Substitutions in a minibinder against a Roadblock/LAMTOR2 domain

A methionine, its flexible nonpolar side chain set in a helix beside a short strand and two loops, is the most distinctive residue of this site. The target is a Roadblock/LAMTOR2 domain-containing protein from Candidatus Lokiarchaeota archaeon, possibly just one domain of it, and the binder has 94 residues. All structures and binding changes here come from computation, and none is measured in the lab.

Target sequence: MSKAEIEPKLAGIMSEIAEVEGIVAFDPKGDVISGQTIGGDDVQKIAKTASDLLPRLTLLGSSIQKGSPREVTIGLTKGYAIIVFGTKYSIMCFVGEDAKTQLGLLSRQIKEIAN

Starting binder sequence: NSFDILYRALKRFFLRFQPGISETWADALAKSYVRAVKEGNYNVLLRALDALKNLVDAEEVQKLIDEVKSMVSKGASPSAIADEIIEFLKAVLS

Co-folded model of the target and the binder:
Amino acid sequence: MSKAEIEPKLAGIMSEIAEVEGIVAFDPKGDVISGQTIGGDDVQKIAKTASDLLPRLTLLGSSIQKGSPREVTIGLTKGYAIIVFGTKYSIMCFVGEDAKTQLGLLSRQIKEIAN
Amino acid sequence: NSFDILYRALKRFFLRFQPGISETWADALAKSYVRAVKEGNYNVLLRALDALKNLVDAEEVQKLIDEVKSMVSKGASPSAIADEIIEFLKAVLS
Repeated sequence: MSKAEIEPKLAGIMSEIAEVEGIVAFDPKGDVISGQTIGGDDVQKIAKTASDLLPRLTLLGSSIQKGSPREVTIGLTKGYAIIVFGTKYSIMCFVGEDAKTQLGLLSRQIKEIAN
Repeated sequence: NSFDILYRALKRFFLRFQPGISETWADALAKSYVRAVKEGNYNVLLRALDALKNLVDAEEVQKLIDEVKSMVSKGASPSAIADEIIEFLKAVLS
């Protein structure tokens, strides 16, 4: 899926789902394909940091005999992050504290774009 | 109608001042700012306004932030806060 196809879908999620504060798609090397945050965050640094989690999550999945990571949800003191590891690229989204009930919807929509 | 005016001003602002931003992202970002004002998500709004310091004169942005904080503490309506941001954007875009 090209940047031209993915960007409108990411922008739709950011603009239409309450409390989404940022969304970034990145390739397996951690390089940003497209992304934006409301707070002016460094999307390249976010993507690289999120990408760097993959080796550790892979080791964990192997250690418990459950295979490769598909998704991680991170509870944080001021919000939540979801990372979906797709076959061609990955997508990370983050939200504020009040968006806990929307995590399931976000995960589903992000998976549709990533896969 | 203040929210519609704010949306249009923000979209013009991002297209003019944020290097390389696509029309698609400028639209989404403008909508996100408007939503933060409209729904009273002031923590999100103030983070968003602080990011404007990367695009235009940081001292002028700080004046806007201080005024918005004062307005919030006094119980100003979302439309009044939108009008204050609109005035800032018009000055910058002029």

At the start, the binder's second helix lies along the target helix bearing Glu7, Ala11, Met14 and Ser15, while its third helix faces the target's Glu21, Ile38 and Gly39. Each trial makes one substitution in the running best, initially the starting design, and is compared with it.

Trial 1, W25I, is predicted to impair binding severely. Trp25, in the binder's second helix, hydrogen bonds to the target's Glu7 and Ser34 and lies against Glu7, Leu10, Ala11, Met14, Ile23, Gly35 and Gln36. With isoleucine, the binder has no reliable modelled placement, so new contacts cannot be described. A short, branched side chain probably cannot fill the space that a flat aromatic ring occupies. Trp25 stays.

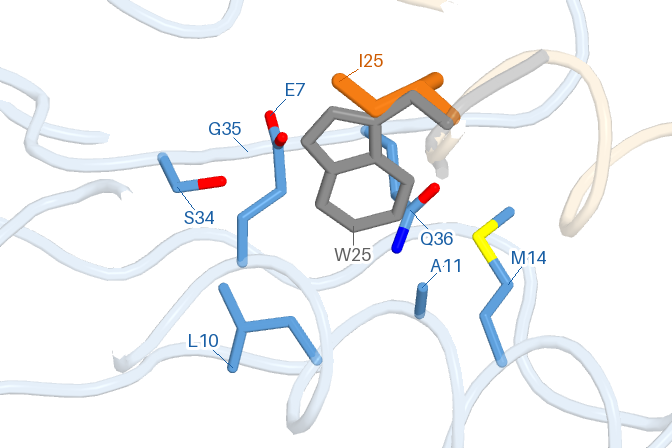
W25I with target Glu7, Leu10, Ala11, Met14, Ser34, Gly35 and Gln36, showing the old side chain in gray, the new one in orange and the target's residues in blue. In every panel, a dashed line is a polar contact in that particular model; only those that persist from model to model count as bonds in the text.

In trial 2, L29S leaves predicted binding about the same. Leu29, a turn further along the binder's second helix, rests on the target's Gln36 and Ile38. Serine gives up that packing and hydrogen bonds to Gln36. The polar contact may make up for the lost nonpolar surface, or neither may contribute much. The running best keeps leucine.

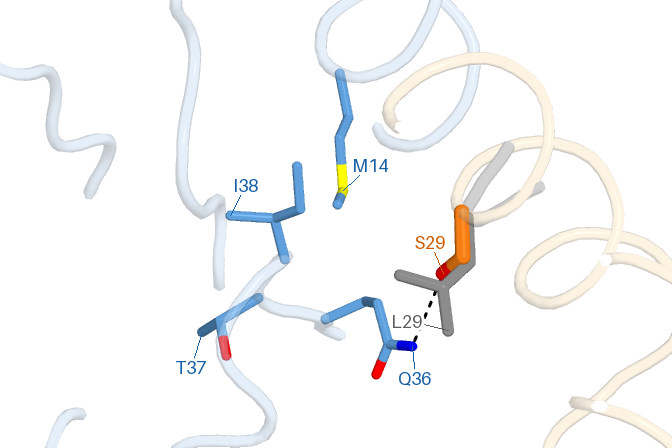
L29S beside target Met14, Gln36, Thr37 and Ile38.

Trial 3, R47Y, makes no appreciable difference to predicted binding. Arg47, in the binder's third helix, forms a salt bridge with the target's Glu21. Tyrosine instead lies against Glu21, Ile38 and Gly39 and hydrogen bonds to the target's Asp41. The charge pair appears replaceable, but the broader contact brings no advantage, and the substitution is dropped.

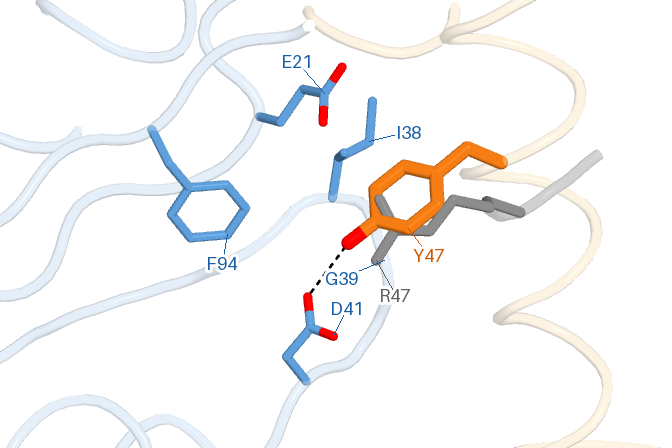
R47Y with target Glu21, Ile38, Gly39, Asp41 and Phe94.

T24A, in trial 4, gives a predicted binder on a par with the running best. Thr24, in the binder's second helix, leans on the target's Glu7, whereas alanine only grazes Pro8 and Ala11. The binder's Leu29 also loses contact with target Ile38, and its Arg35 loses a hydrogen bond to the backbone of target Glu16. These contacts seem to carry little weight. The starting design remains the running best.

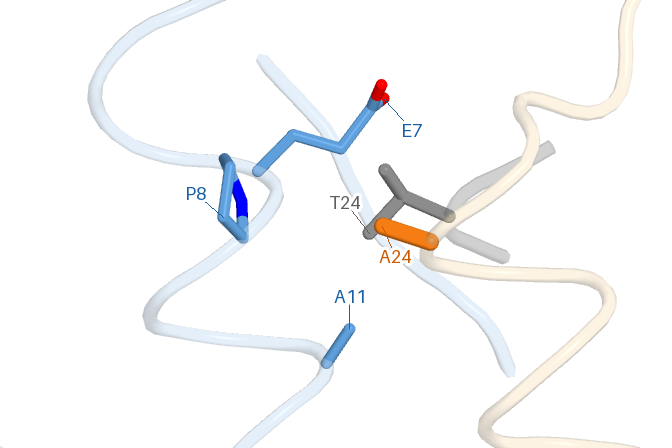
T24A next to target Glu7, Pro8 and Ala11.

Trial 5, R47I, is predicted to improve binding. The binder's salt bridge to target Glu21 disappears, and isoleucine only brushes Glu21, Ile38 and Gly39. The contacts do not explain the gain, though they again suggest that the charge pair is dispensable, as exposed salt bridges often are when water competes for both partners. R47I is carried forward into the running best.

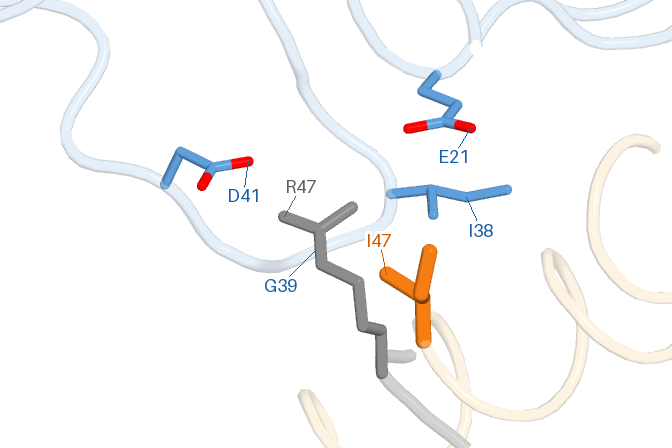
R47I with target Glu21, Ile38, Gly39 and Asp41.

With A28L, trial 6 yields a poorer predicted binder. Ala28, in the binder's second helix, sits against the target's Ala11, and leucine reaches Met14 and Ser15 instead. Elsewhere, the binder's Lys31 leaves target Ser15, its Ala48 leaves target Ile38, and its Ser32 loses a hydrogen bond to the backbone of target Met14. Facing alanines let two helices approach closely, so the larger side chain probably disturbs their fit. Alanine is retained.

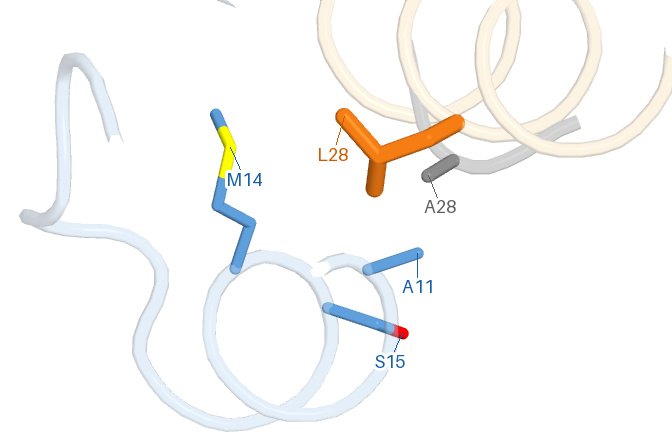
A28L facing target Ala11, Met14 and Ser15.

In trial 7, R35L gives a better predicted binder. In the running best, Arg35 of the binder's second helix hydrogen bonds to the backbone of the target's Ser15 and Glu16 and touches Ala18. Leucine lies against Glu16 and Ala18 without those bonds, and the binder's Ser32 also loses its bond to the backbone of target Met14. A compact nonpolar side chain may suit the spot where the target's helix turns into a loop, since it can cover Ala18 without drawing a charge out of water. The running best becomes R47I+R35L.

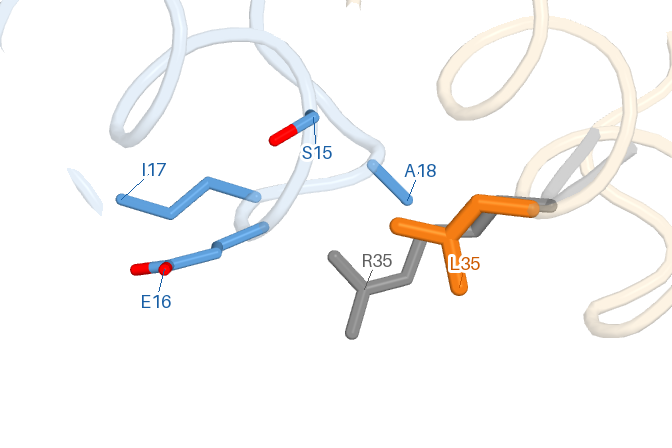
R35L with target Ser15, Glu16, Ile17 and Ala18.

Trial 8, W25F, leaves predicted binding essentially unchanged. Phenylalanine loses the tryptophan's hydrogen bonds to target Glu7 and Ser34 and its reach to Ile23, but still lies against Glu7, Leu10, Ala11, Met14, Gly35 and Gln36. The binder gains a hydrogen bond from its Gln18 to the backbone of target Thr37, and its Ile21 and Leu29 settle against target Gln36 and Met14, respectively. Meanwhile, its Tyr33 and Ala48 leave target Ile38, and its Ala51 leaves target Gly39. Taken with W25I, this suggests that the aromatic ring matters more than the hydrogen bonds. Tryptophan stays in the running best.

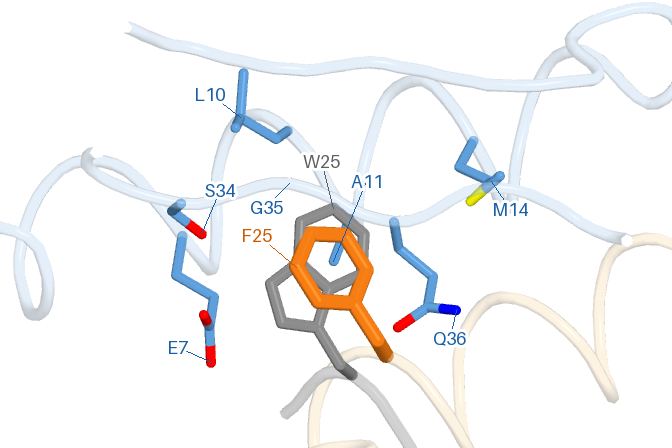
W25F among target Glu7, Leu10, Ala11, Met14, Ser34, Gly35 and Gln36.

L55F, in trial 9, has no clear effect on predicted binding. Neither leucine nor phenylalanine at this position in the binder's third helix makes a persistent contact with the target. The extra ring apparently has nothing to engage across the interface, and it is not kept.

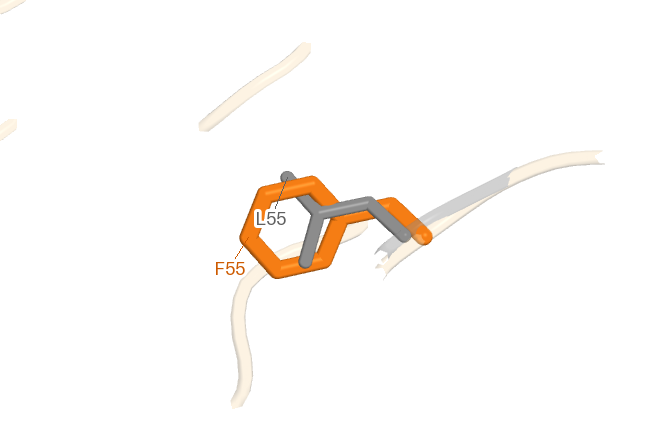
L55F, with no target residue near enough to be drawn.

Trial 10, A28R, produces a much poorer predicted binder. Arginine keeps the alanine's contact with target Ala11 and adds Ser15, but the binder's Trp25 loses touch with target Ile23 and its Lys31 with target Ser15. As with leucine, bulk between the helices probably disrupts their fit, and arginine also brings a charge for which no partner appears. Ala28 stays.

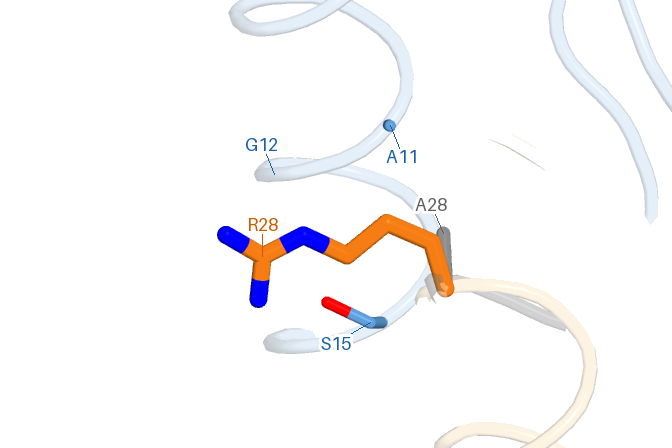
A28R facing target Ala11, Gly12 and Ser15.

In trial 11, E39L is predicted to bind about as well as the running best. Glu39, in the binder's second helix, only skims the target's Ala18, and leucine does the same. The position seems too peripheral for a switch from charged to nonpolar to matter, so glutamate remains.

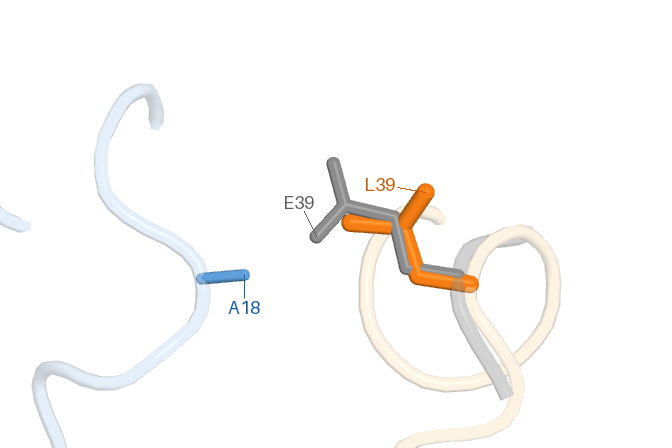
E39L near target Ala18.

Trial 12, L29F, is predicted to impair binding sharply. The binder's leucine rests on target Gln36 and Ile38, while phenylalanine contacts Met14, Gln36 and Thr37. The binder's Tyr33 and Ala48 also come off target Ile38, although those losses were tolerated with W25F and are unlikely to be the whole cause. Since serine was tolerated here, the likelier problem is a rigid ring too large for the space. Leu29 is retained.

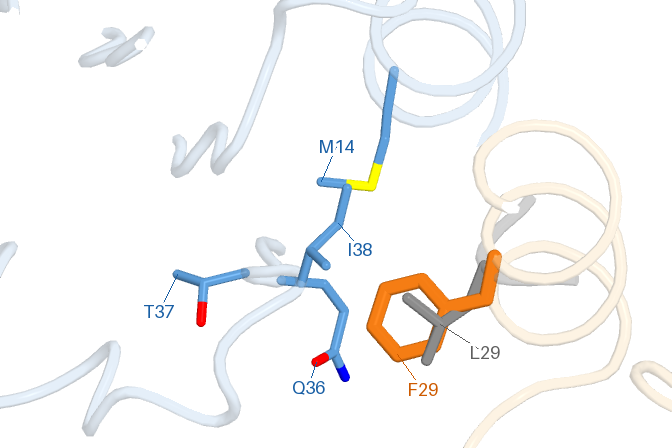
L29F with target Met14, Gln36, Thr37 and Ile38.

I21D, in trial 13, makes a far poorer predicted binder. Ile21, in the loop before the binder's second helix, has only a glancing contact with the target's Gln36, yet with aspartate no dependable arrangement of the complex emerges. So light a contact does not explain the loss. Isoleucine may support the loop leading to the binder's Trp25, or a negative charge may be unwelcome beside this acidic target. The substitution is discarded.

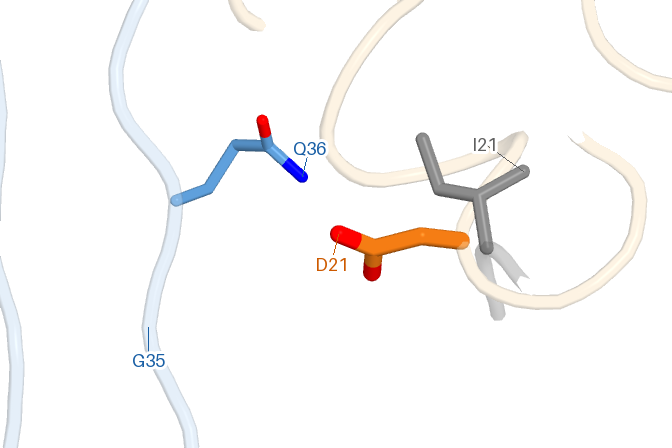
I21D, laid onto the earlier design's pose, with target Gly35 and Gln36.

In trial 14, A48K is predicted to improve binding. Ala48, in the binder's third helix, touches the target's Ile38, whereas lysine extends to Ala18, lying against it and hydrogen bonding to its backbone. The binder's Ile21 gains packing against target Gln36, and its Leu29 and Ser32 against target Met14, while its Tyr33 leaves target Ile38 and its Ala51 leaves target Gly39. Lysine plausibly suits this target loop because its long chain offers nonpolar surface and its amine can reach a backbone carbonyl. The small shifts around Met14 may also contribute. The running best becomes R47I+R35L+A48K.

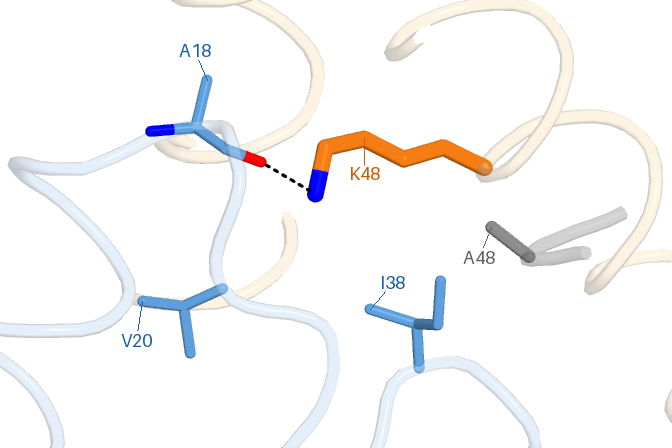
A48K with target Ala18, Val20 and Ile38.

Trial 15, I47K, neither improves nor impairs predicted binding to any clear degree. The binder's Ile47 makes only faint contact with target Glu21 and Ile38, and lysine restores a salt bridge to Glu21. Together with the earlier trials here, this suggests that the charge pair is tolerated but unnecessary, and that the gain from R47I is not simply a matter of removing a positive charge. Isoleucine stays.

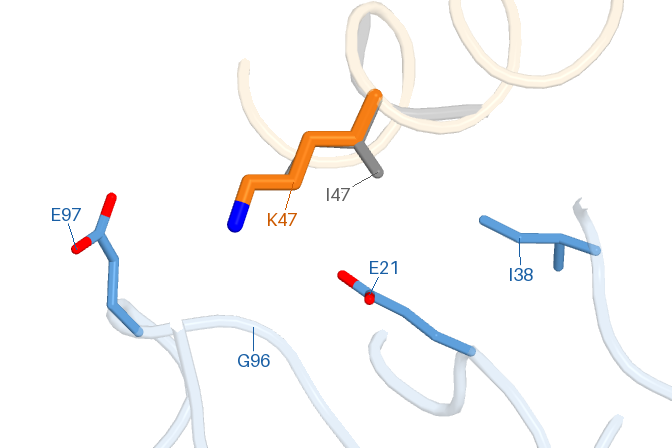
I47K with target Glu21, Ile38, Gly96 and Glu97.

With V44T, trial 16 shows little change in predicted binding. Val44, in the binder's third helix, lies against the target's Ala18 and Glu19, and threonine keeps only the Ala18 contact. The two side chains have nearly the same branched shape, which may be enough at this spot. Valine is kept.

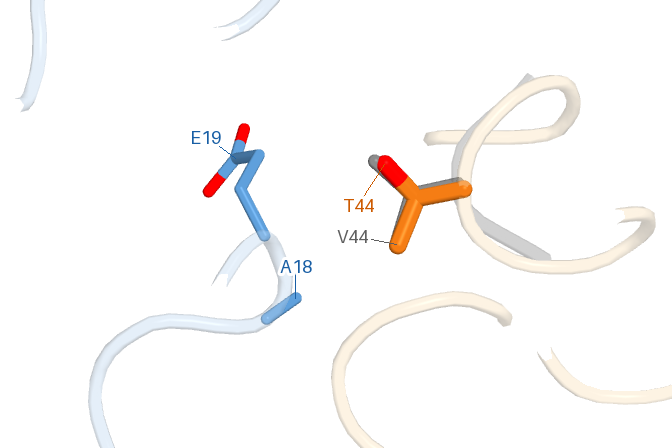
V44T beside target Ala18 and Glu19.

The best design overall is R35L+R47I+A48K, a much better predicted binder than the starting design, with a confidently modelled interface.

Final binder sequence: NSFDILYRALKRFFLRFQPGISETWADALAKSYVLAVKEGNYNVLLIKLDALKNLVDAEEVQKLIDEVKSMVSKGASPSAIADEIIEFLKAVLS

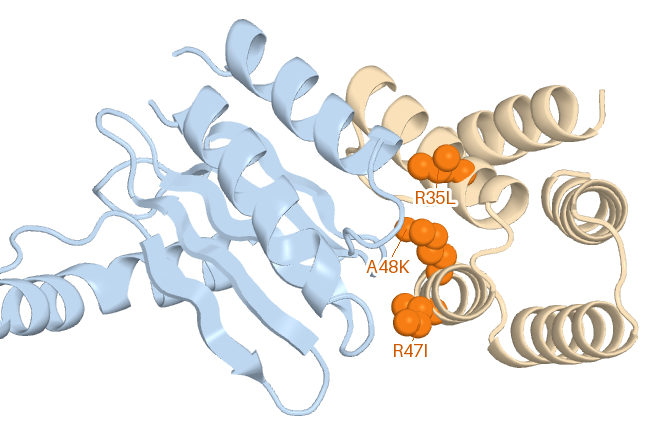
The whole final complex, with the target in pale blue, the binder in pale orange and the side chains that differ from the start as orange spheres.

Against this target, the predictions favor an aromatic ring at binder position 25, tryptophan or phenylalanine, set against the target's Leu10, Ala11, Met14 and Gln36. Around it, they favor a small side chain at binder position 28, opposite target Ala11, a leucine or something smaller at 29, near target Gln36, and keeping isoleucine at 21. Near the target's Ala18 loop, they favor leucine at binder position 35 and a lysine at 48 that reaches the backbone.

At binder position 47, isoleucine is preferred to arginine and lysine does about as well as isoleucine, so a salt bridge to target Glu21 appears optional. Binder positions 24, 39, 44 and 55 are indifferent to the substitutions tried. The changes to avoid, by these predictions, are replacing the ring at 25 with a short branched side chain, adding bulk at 28, placing a ring at 29 and putting aspartate at 21.